Target, a LuxR family transcriptional regulator from Salmonella enterica: MTDLPQTNQTSRSREIRQGSLIVTVRDTDMLTPLELEMVCYLLQGFSLSQIACLRHRSIKTVSIQKQQACRKLGCASTATLLLALLDNGIVTLRRAGDGNRA

Starting nanobody: QVQLQESGGGTVQPGGSLKLSCSAAPESSISTYDMGWFRQAPGQEREFVAGISWNAIVLYYADSVKGRFTISRDNAMNAVYLQMNSVKAEDTAVYYCAAIRIGKDIWAEENYAYWGQGTQVTVSS

Computed backbone of the complex, before any changes:
């Protein structure tokens, strides 16, 4: 019921920049921190082998993490990942200069 | 092995702007590192301000500076920048540039391998 001690925590979000498009990825309870980082790499367009290299992990481990993230988001594949993230409110999009502040 | 040098600090009025620079010697390329800015006010612990991925595609901001500060990098100049706009009194601090190896948690101060000496920013009217 009450958990006021958590009200002073700092939100962790990041912005992925692609030309004039800015993709904001928010913290979420739906994904573990490792799954969220996996999602961020996938949104940047890295392959599983590239992600494995960057994270110093096996391709099998990275593939399992991607499958787990997709299952939690309700997406069938990496091809629909962005749509699932938008639908779940984890990701928002804006153009540079439009501002994304509330 | 990487020697970082901050510059651009100084005194600025509230609501004003200031640009900090962080560069490394040419023999110590930072183009393969993620980079961060931290700050420490007197009597406070050092805190994360902003970060940027090695390829400049991913930007990170503490909530307290989001919308006011912009991080950027120029690998040709071997440099990282922090544009500080709409500054507030609480932005007064020593600002540090730091380098972190790719794949580590950019938010965690303890993961940073190389640090600059710091540059003072003072916001006063």
């Amino acid at each position: 019921m009450t958990d006021l001690p958590q009200t002073n925590q700092t939100s962790r979000s990041r912005e992925i920049r692609q030309g004039s498009l800015i993709v904001t990825v928010r913290d979420t309870d739906m994904l573990t921190p490792l799954e969220l980082e996996m999602v961020c790499y996938l949104l940047q367009g890295f392959s599983l082998s590239q992600i494995a290299c960057l994270r110093h992990r096996s391709i099998k481990t990275v593939s399992i993490q991607k499958q787990q993230a997709c299952r939690k988001l309700g997406c069938a594949s990496t091809a629909t990942l962005l749509l699932a993230l938008l639908d779940n409110g984890i990701v928002t999009l804006r153009r540079a200069g439009d501002g994304n502040r509330a | 092995q990487v020697q970082l040098q901050e510059s651009g600090g100084g005194t600025v009025q509230p609501g004003g702007s200031l640009k900090l620079s962080c560069s490394a010697a040419p023999e110590s390329s930072i183009s393969t590192y993620d980079m961060g800015w931290f700050r420490q006010a007197p009597g406070q612990e050092r805190e994360f301000v902003a970060g940027i991925s090695w390829n400049a595609i991913v930007l990170y901001y503490a909530d307290s500076v989001k919308g006011r500060f912009t991080i950027s990098r120029d690998n040709a100049m071997n440099a990282v920048y922090l544009q500080m706009n709409s500054v507030k009194a609480e932005d007064t601090a020593v600002y540090y540039c730091a380098a972190i190896r790719i794949g580590k948690d950019i938010w965690a101060e303890e993961n940073y391998a190389y640090w600059g000496q710091g540059t003072q920013v003072t916001v006063s009217s």

The site combines a target strand, R12 to I16, and its flanking residues with a helical surface bearing E37, Y41 and Q44. Both chains are numbered sequentially, without an antibody numbering scheme. The nanobody's CDR2 runs along the strand, making backbone hydrogen bonds to target E15 and R17. Its framework residues D63 and K66 hydrogen-bond to target S11 and S13, and CDR3 meets target R12.

All structures, and all verdicts on whether binding rises, falls or holds, come from computation rather than experiment. Each trial mutates the reference, meaning the best nanobody so far, and mutations carry forward only if the variant comes out ahead.

## Trial 1: V58F and W107K

In CDR2, V58 rests against target R14, I16 and Q44. In CDR3, W107 lies against target R12. Predicted binding is far weaker with this pair, and the variant has no reliable pose. Phenylalanine may crowd the valine's space, while lysine replaces a ring suited to arginine with a repelling charge.

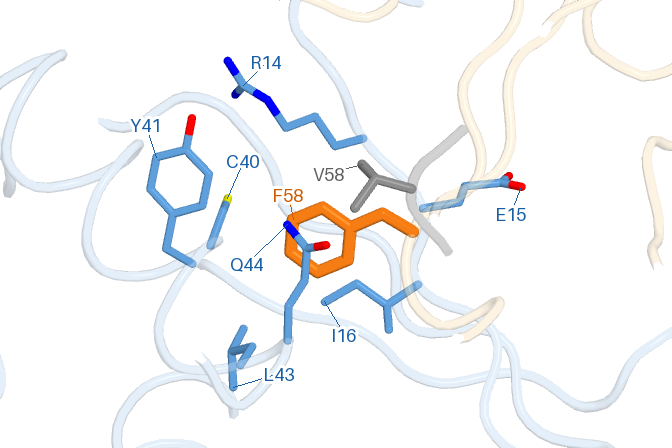
V58F near target R14, I16 and Q44, with the old side chain gray, the new one orange and target residues blue. Each close-up shows one of several predicted models, with close polar atoms joined by dashes; the text counts only contacts that most of the models share.

## Trial 2: L59W and W107Y

L59, in CDR2, pairs its backbone with that of target E15, and W107 covers target R12. The variant comes out far behind in the prediction, with its placement uncertain. Tryptophan may be too large beside the strand, or tyrosine too small a cover for R12.

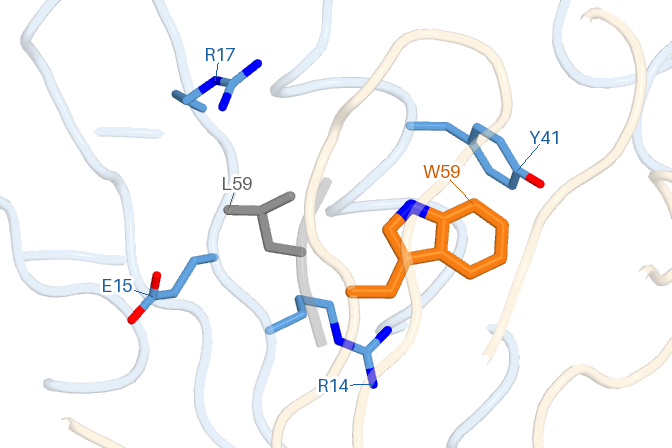
L59W laid onto the reference pose, near target E15 and R17.

## Trial 3: I57N and D105E

I57, in CDR2, makes a backbone hydrogen bond with target R17, and D105, in CDR3, forms a salt bridge with target R12. Predicted binding is weaker. N57 keeps the backbone bond and W107 gains contact with target S13, but E105 loses the bridge and only grazes target P33. The longer acid may position its charge poorly.

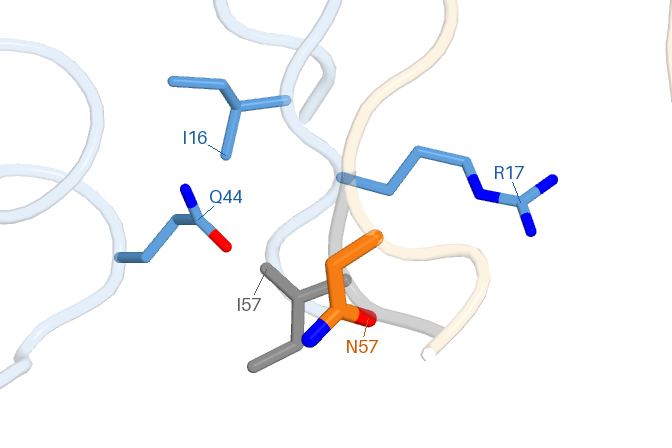
I57N with target I16, R17 and Q44.

## Trial 4: V58A and W107Y

Both positions get smaller side chains, V58 against target R14, I16 and Q44, and W107 against target R12. The prediction puts this variant far behind and yields no dependable pose. Losing buried surface at both spots is a plausible cause.

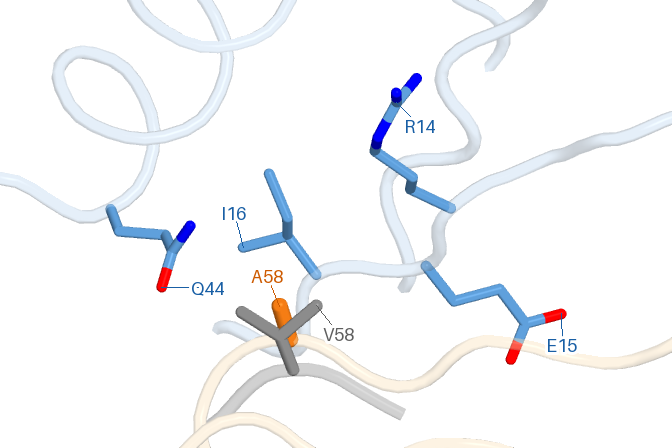
V58A with target R14, I16 and Q44.

## Trial 5: L59D and W107D

Aspartate replaces both L59, backbone partner of target E15, and W107, which lies on target R12. Binding is predicted to be far weaker, and no clear binding mode emerges. D59 would bring a negative charge near E15, while D107, though complementary to arginine, lacks the ring's broad face.

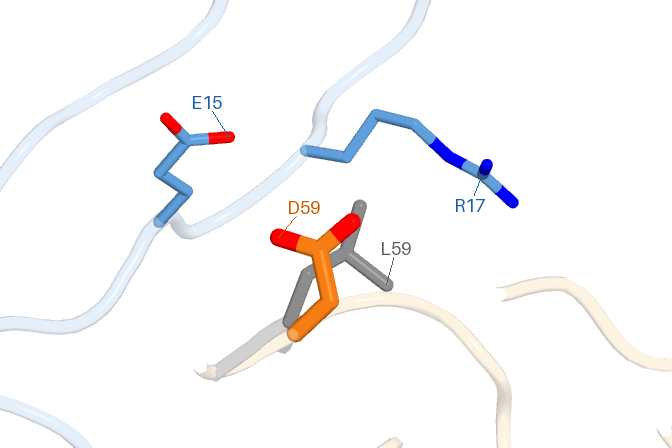
L59D laid onto the reference pose, near target E15 and R17.

## Trial 6: I57E and V58H

I57 bonds to the backbone of target R17, and V58 nestles among target R14, I16 and Q44. The pair falls far behind in the prediction, without a trustworthy pose. Making two adjacent hydrophobic residues polar may make this stretch costly to bury.

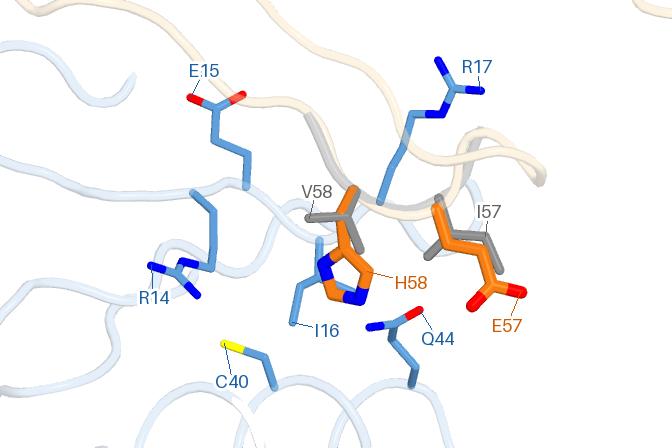
I57E and V58H laid onto the reference pose, near target R14, I16, R17 and Q44.

## Trial 7: I57L and L59K

I57 and L59 hold the backbones of target R17 and E15, respectively. Predicted binding is far weaker. Both bonds survive, although binder A56 loses its hydrogen bond to R17. The contacts hardly explain so large a drop, but they suggest that backbone pairing alone is insufficient.

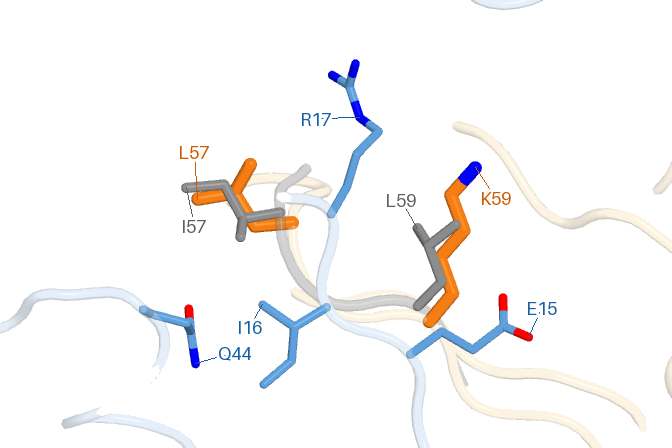
I57L and L59K with target E15, I16, R17 and Q44.

## Trial 8: N55Y and L59N

N55, in CDR2, only brushes target Q44 and F46, while L59 pairs with target E15. This variant comes out far behind in the prediction and cannot be placed with confidence. Tyrosine may be too bulky here, or asparagine, a poor strand former, may unsettle the pairing.

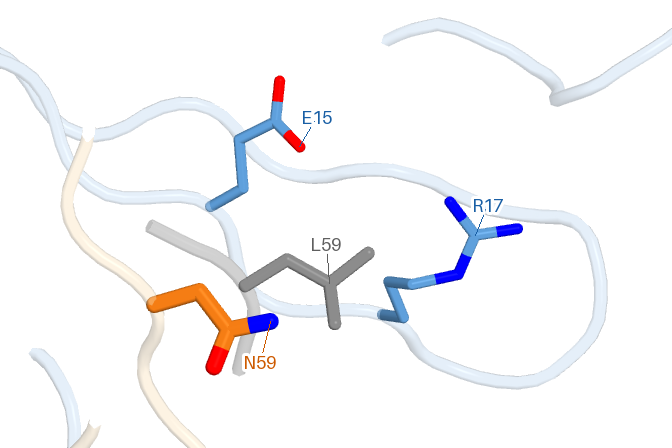
L59N with target E15 and R17.

## Trial 9: V58A and G103V

V58 contacts target R14, I16 and Q44, and G103, in CDR3, sits at the fringe of target Y41 and L54. Modelled binding is far weaker, with no settled pose. V58A has now fared badly with two different partners, which makes it suspect, though valine could also restrict the loop at 103.

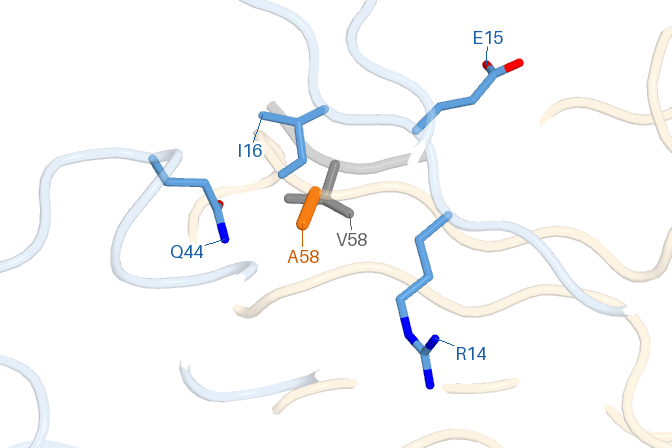
V58A with target R14, E15, I16 and Q44.

## Trial 10: A56W and I57N

A56 and I57, neighbors in CDR2, both hydrogen-bond to target R17 through the backbone. The variant comes out behind in the prediction. N57 retains its bond, but W56 merely skims R17. The large ring may disturb the turn without finding a surface to rest on.

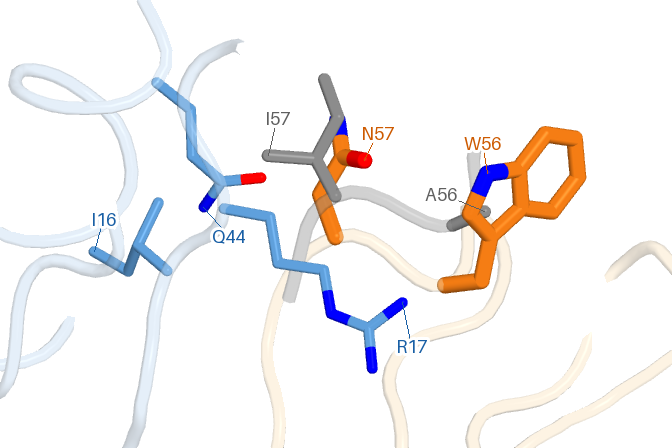
A56W and I57N with target I16, R17 and Q44.

## Trial 11: L59G and D105T

L59 pairs with target E15, and D105 bridges to target R12. Predicted binding is about the same, so the reference stands. G59 keeps the backbone bond, while T105 has no lasting target contact.

Binder Y61 and D63 gain backbone bonds with target S13 and S11, and W107 reaches target R14. Binder A56, V58 and K66 lose their contacts with target R17, R14 and S13, respectively. Longer strand pairing may offset the losses, including the salt bridge.

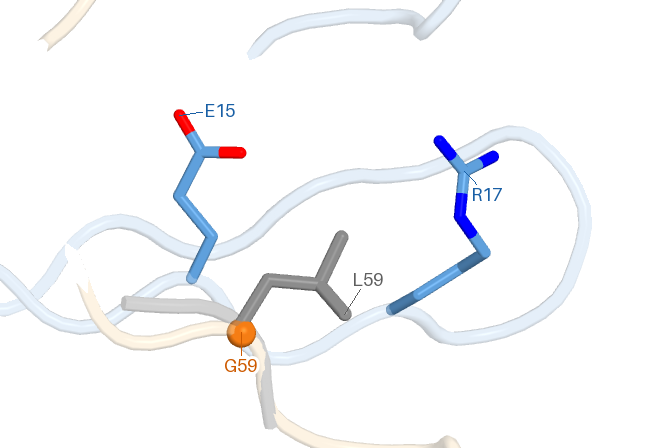
L59G with target E15 and R17.

## Trial 12: V58A and Y60W

V58 and Y60, both in CDR2, lean on target R14, and V58 also touches target I16 and Q44. The prediction leaves this variant far behind, its pose unresolved. A larger ring at 60 apparently does not make up for the trimmed valine, and may add crowding of its own.

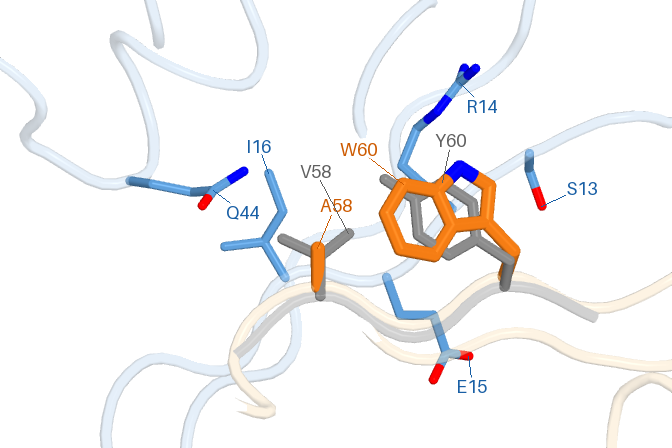
V58A and Y60W with target S13, R14, I16 and Q44.

## Trial 13: V58I and L59Q

V58 fits against target R14, I16 and Q44, next to the backbone bond between L59 and target E15. Predicted binding is far weaker, and the model finds no convincing placement. Isoleucine adds just one carbon, so either the fit at 58 is very tight or glutamine is unwelcome at 59.

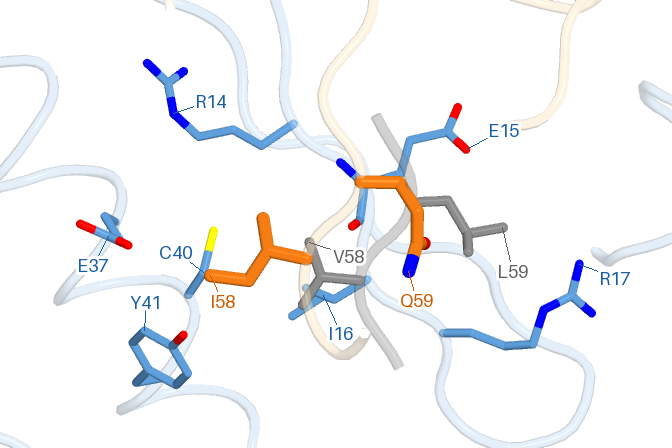
V58I and L59Q with target R14, E15, I16 and R17.

## Trial 14: A56Y and W107F

A56 hydrogen-bonds to target R17, and W107 rests on target R12. The pair comes out behind in the prediction. F107 still lies on R12, but Y56 makes no stable contact. Binder D105 loses its bridge to R12 and V58 leaves target R14, while Y61 gains a backbone bond with target S13. The smaller ring may hold R12 less well, or bulk at 56 may again be a burden.

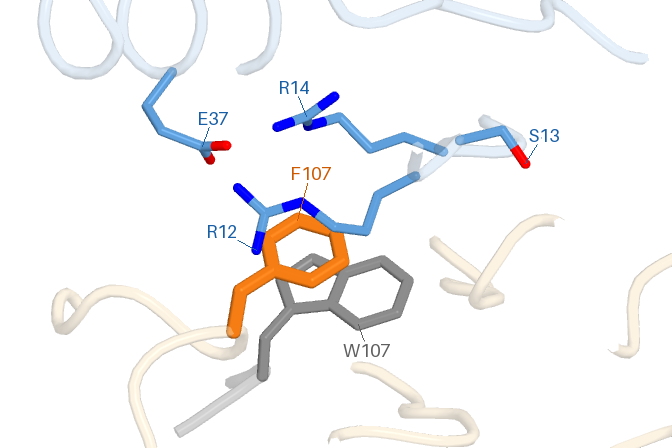
W107F with target R12, S13, R14 and E37.

## Trial 15: N55M and L59M

N55 lightly touches target Q44 and F46, and L59 pairs with target E15. With methionine at both, computed binding is far weaker and the pose is uncertain. Position 55 may need a short polar group, but without reliable contacts the cause remains open.

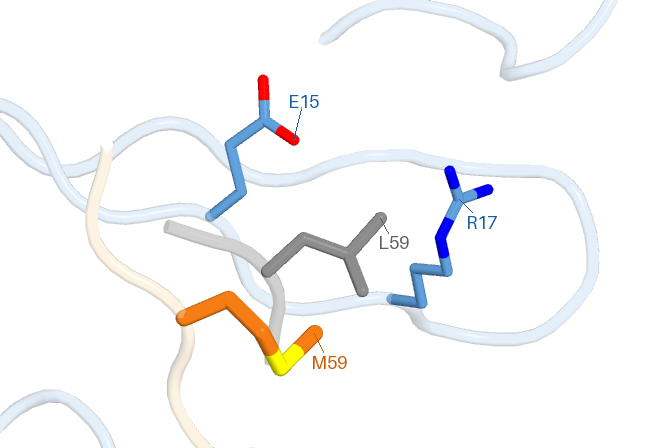
L59M with target E15 and R17.

## Trial 16: L59F and G103S

L59 bonds to the backbone of target E15, and G103 grazes target Y41 and L54. This variant comes out ahead in the prediction and becomes the reference.

F59 keeps the backbone bond and lays its ring against target R17, while S103 hydrogen-bonds to target Y41. Binder N55 gains a hydrogen bond to target Q44, and A56 loses its bond to R17. An aromatic face suits arginine, and a small hydroxyl can reach tyrosine with little crowding, so either mutation could be responsible.

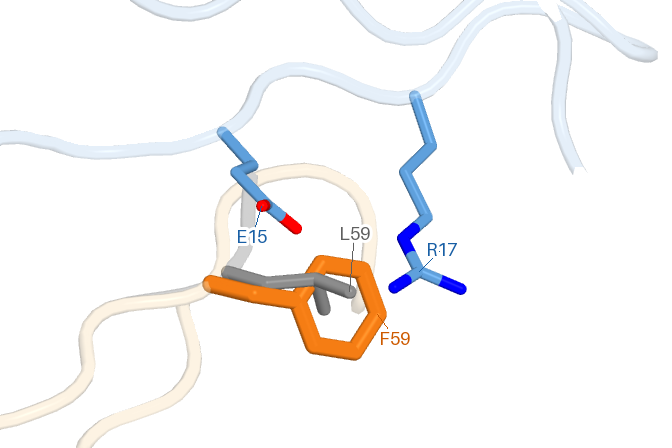
L59F with target E15 and R17.

## Trial 17: S53T and N55D

In the new reference, CDR2 residue S53 has no consistent target contact, and N55 hydrogen-bonds to target Q44. Predicted binding is stronger, and both mutations join the reference.

The pose shifts. D55 lies against target Y41 and hydrogen-bonds to it, while T53 lightly touches target E37, Y41 and R55. Binder D34, in CDR1, forms a salt bridge with target R55, and binder W54 rests on target L54 and bonds to its backbone. Binder I57 and F59 lose their contacts with target R17, and V58 leaves target I16. A better hold on the helices appears to outweigh those losses, though the two mutations cannot be separated.

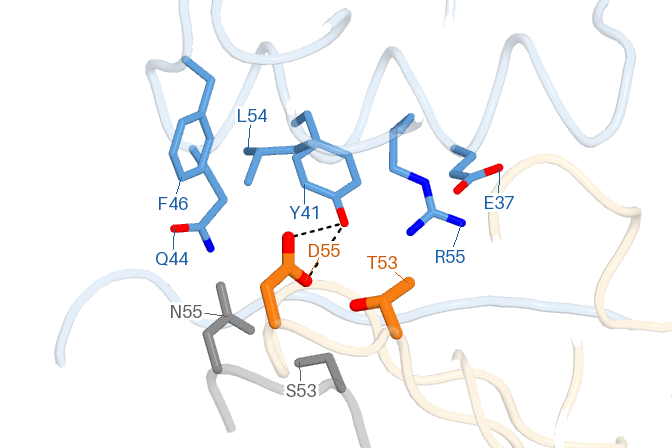
S53T and N55D with target E37, Y41, Q44, L54 and R55.

## Trial 18: I57L and A108F

I57 now sits against target Y41, Q44 and F46, while A108, in CDR3, has no regular target contact. The variant comes out behind in the prediction.

L57 stays on Y41 and F46 but trades packing on Q44 for a backbone hydrogen bond, and F108 scarcely reaches target R12. Binder V58 regains target I16, Y60 hydrogen-bonds to target E37, and K66 touches target S13 without its former hydrogen bond. These mixed changes give no clear explanation, though isoleucine's shape may fit the patch better.

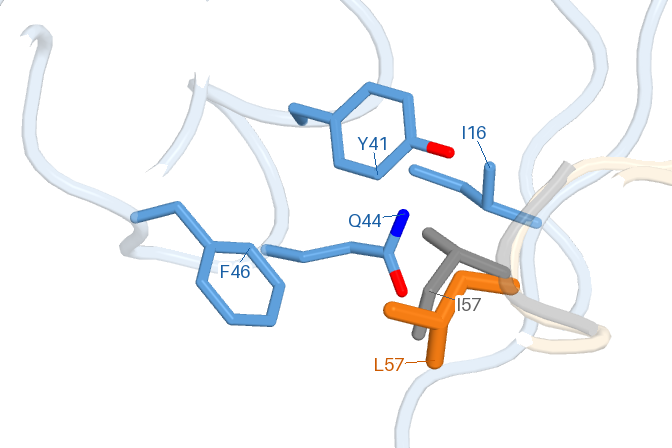
I57L with target I16, Y41, Q44 and F46.

## What the predictions favor

The best design comes from trial 17 and carries S53T, N55D, L59F and G103S. Its predicted binding is far stronger than that of the starting nanobody, and its interface is modelled with confidence.

Final nanobody: QVQLQESGGGTVQPGGSLKLSCSAAPESSISTYDMGWFRQAPGQEREFVAGITWDAIVFYYADSVKGRFTISRDNAMNAVYLQMNSVKAEDTAVYYCAAIRISKDIWAEENYAYWGQGTQVTVSS

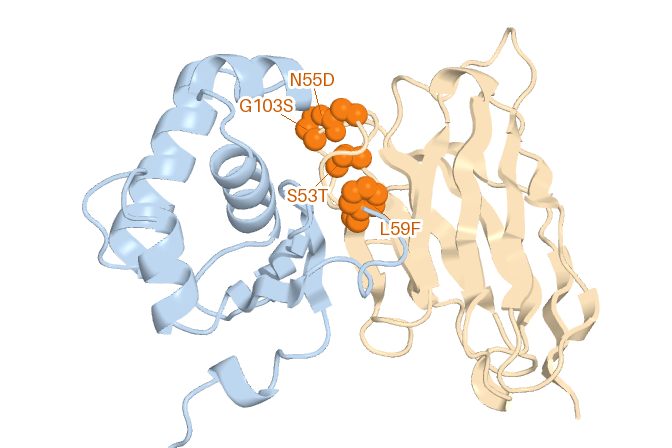
The final complex, with the target pale blue, the nanobody pale orange and side chains that differ from the start as orange spheres.

Along the target strand, the predictions favor backbone pairing with E15, here through binder F59, and aromatic cover for the arginines, with binder Y60 on R14 and W107 on R12. Binder Y61, D63 and K66 add framework contacts with target E15, S11 and S13.

On the helical surface, they favor compact hydrophobic residues, with binder I57 on target Y41, Q44 and F46, and V58 on target R14, C40 and Y41. Short polar side chains supply hydrogen bonds, from binder D55 to target Y41 and from S103 to the backbone of target R55. Binder W54 covers target L54, and I102 rests on target R55 and H56. The acid at binder position 34 bridges to target R55, though it also sits near the like charge of target E37.

The predictions discourage replacing binder V58, I57 or W107, placing large rings at 56 or bulky residues at 55, and putting charged or amide side chains at 59. Every mutation was tested with a partner, so these preferences rest on combinations rather than isolated effects.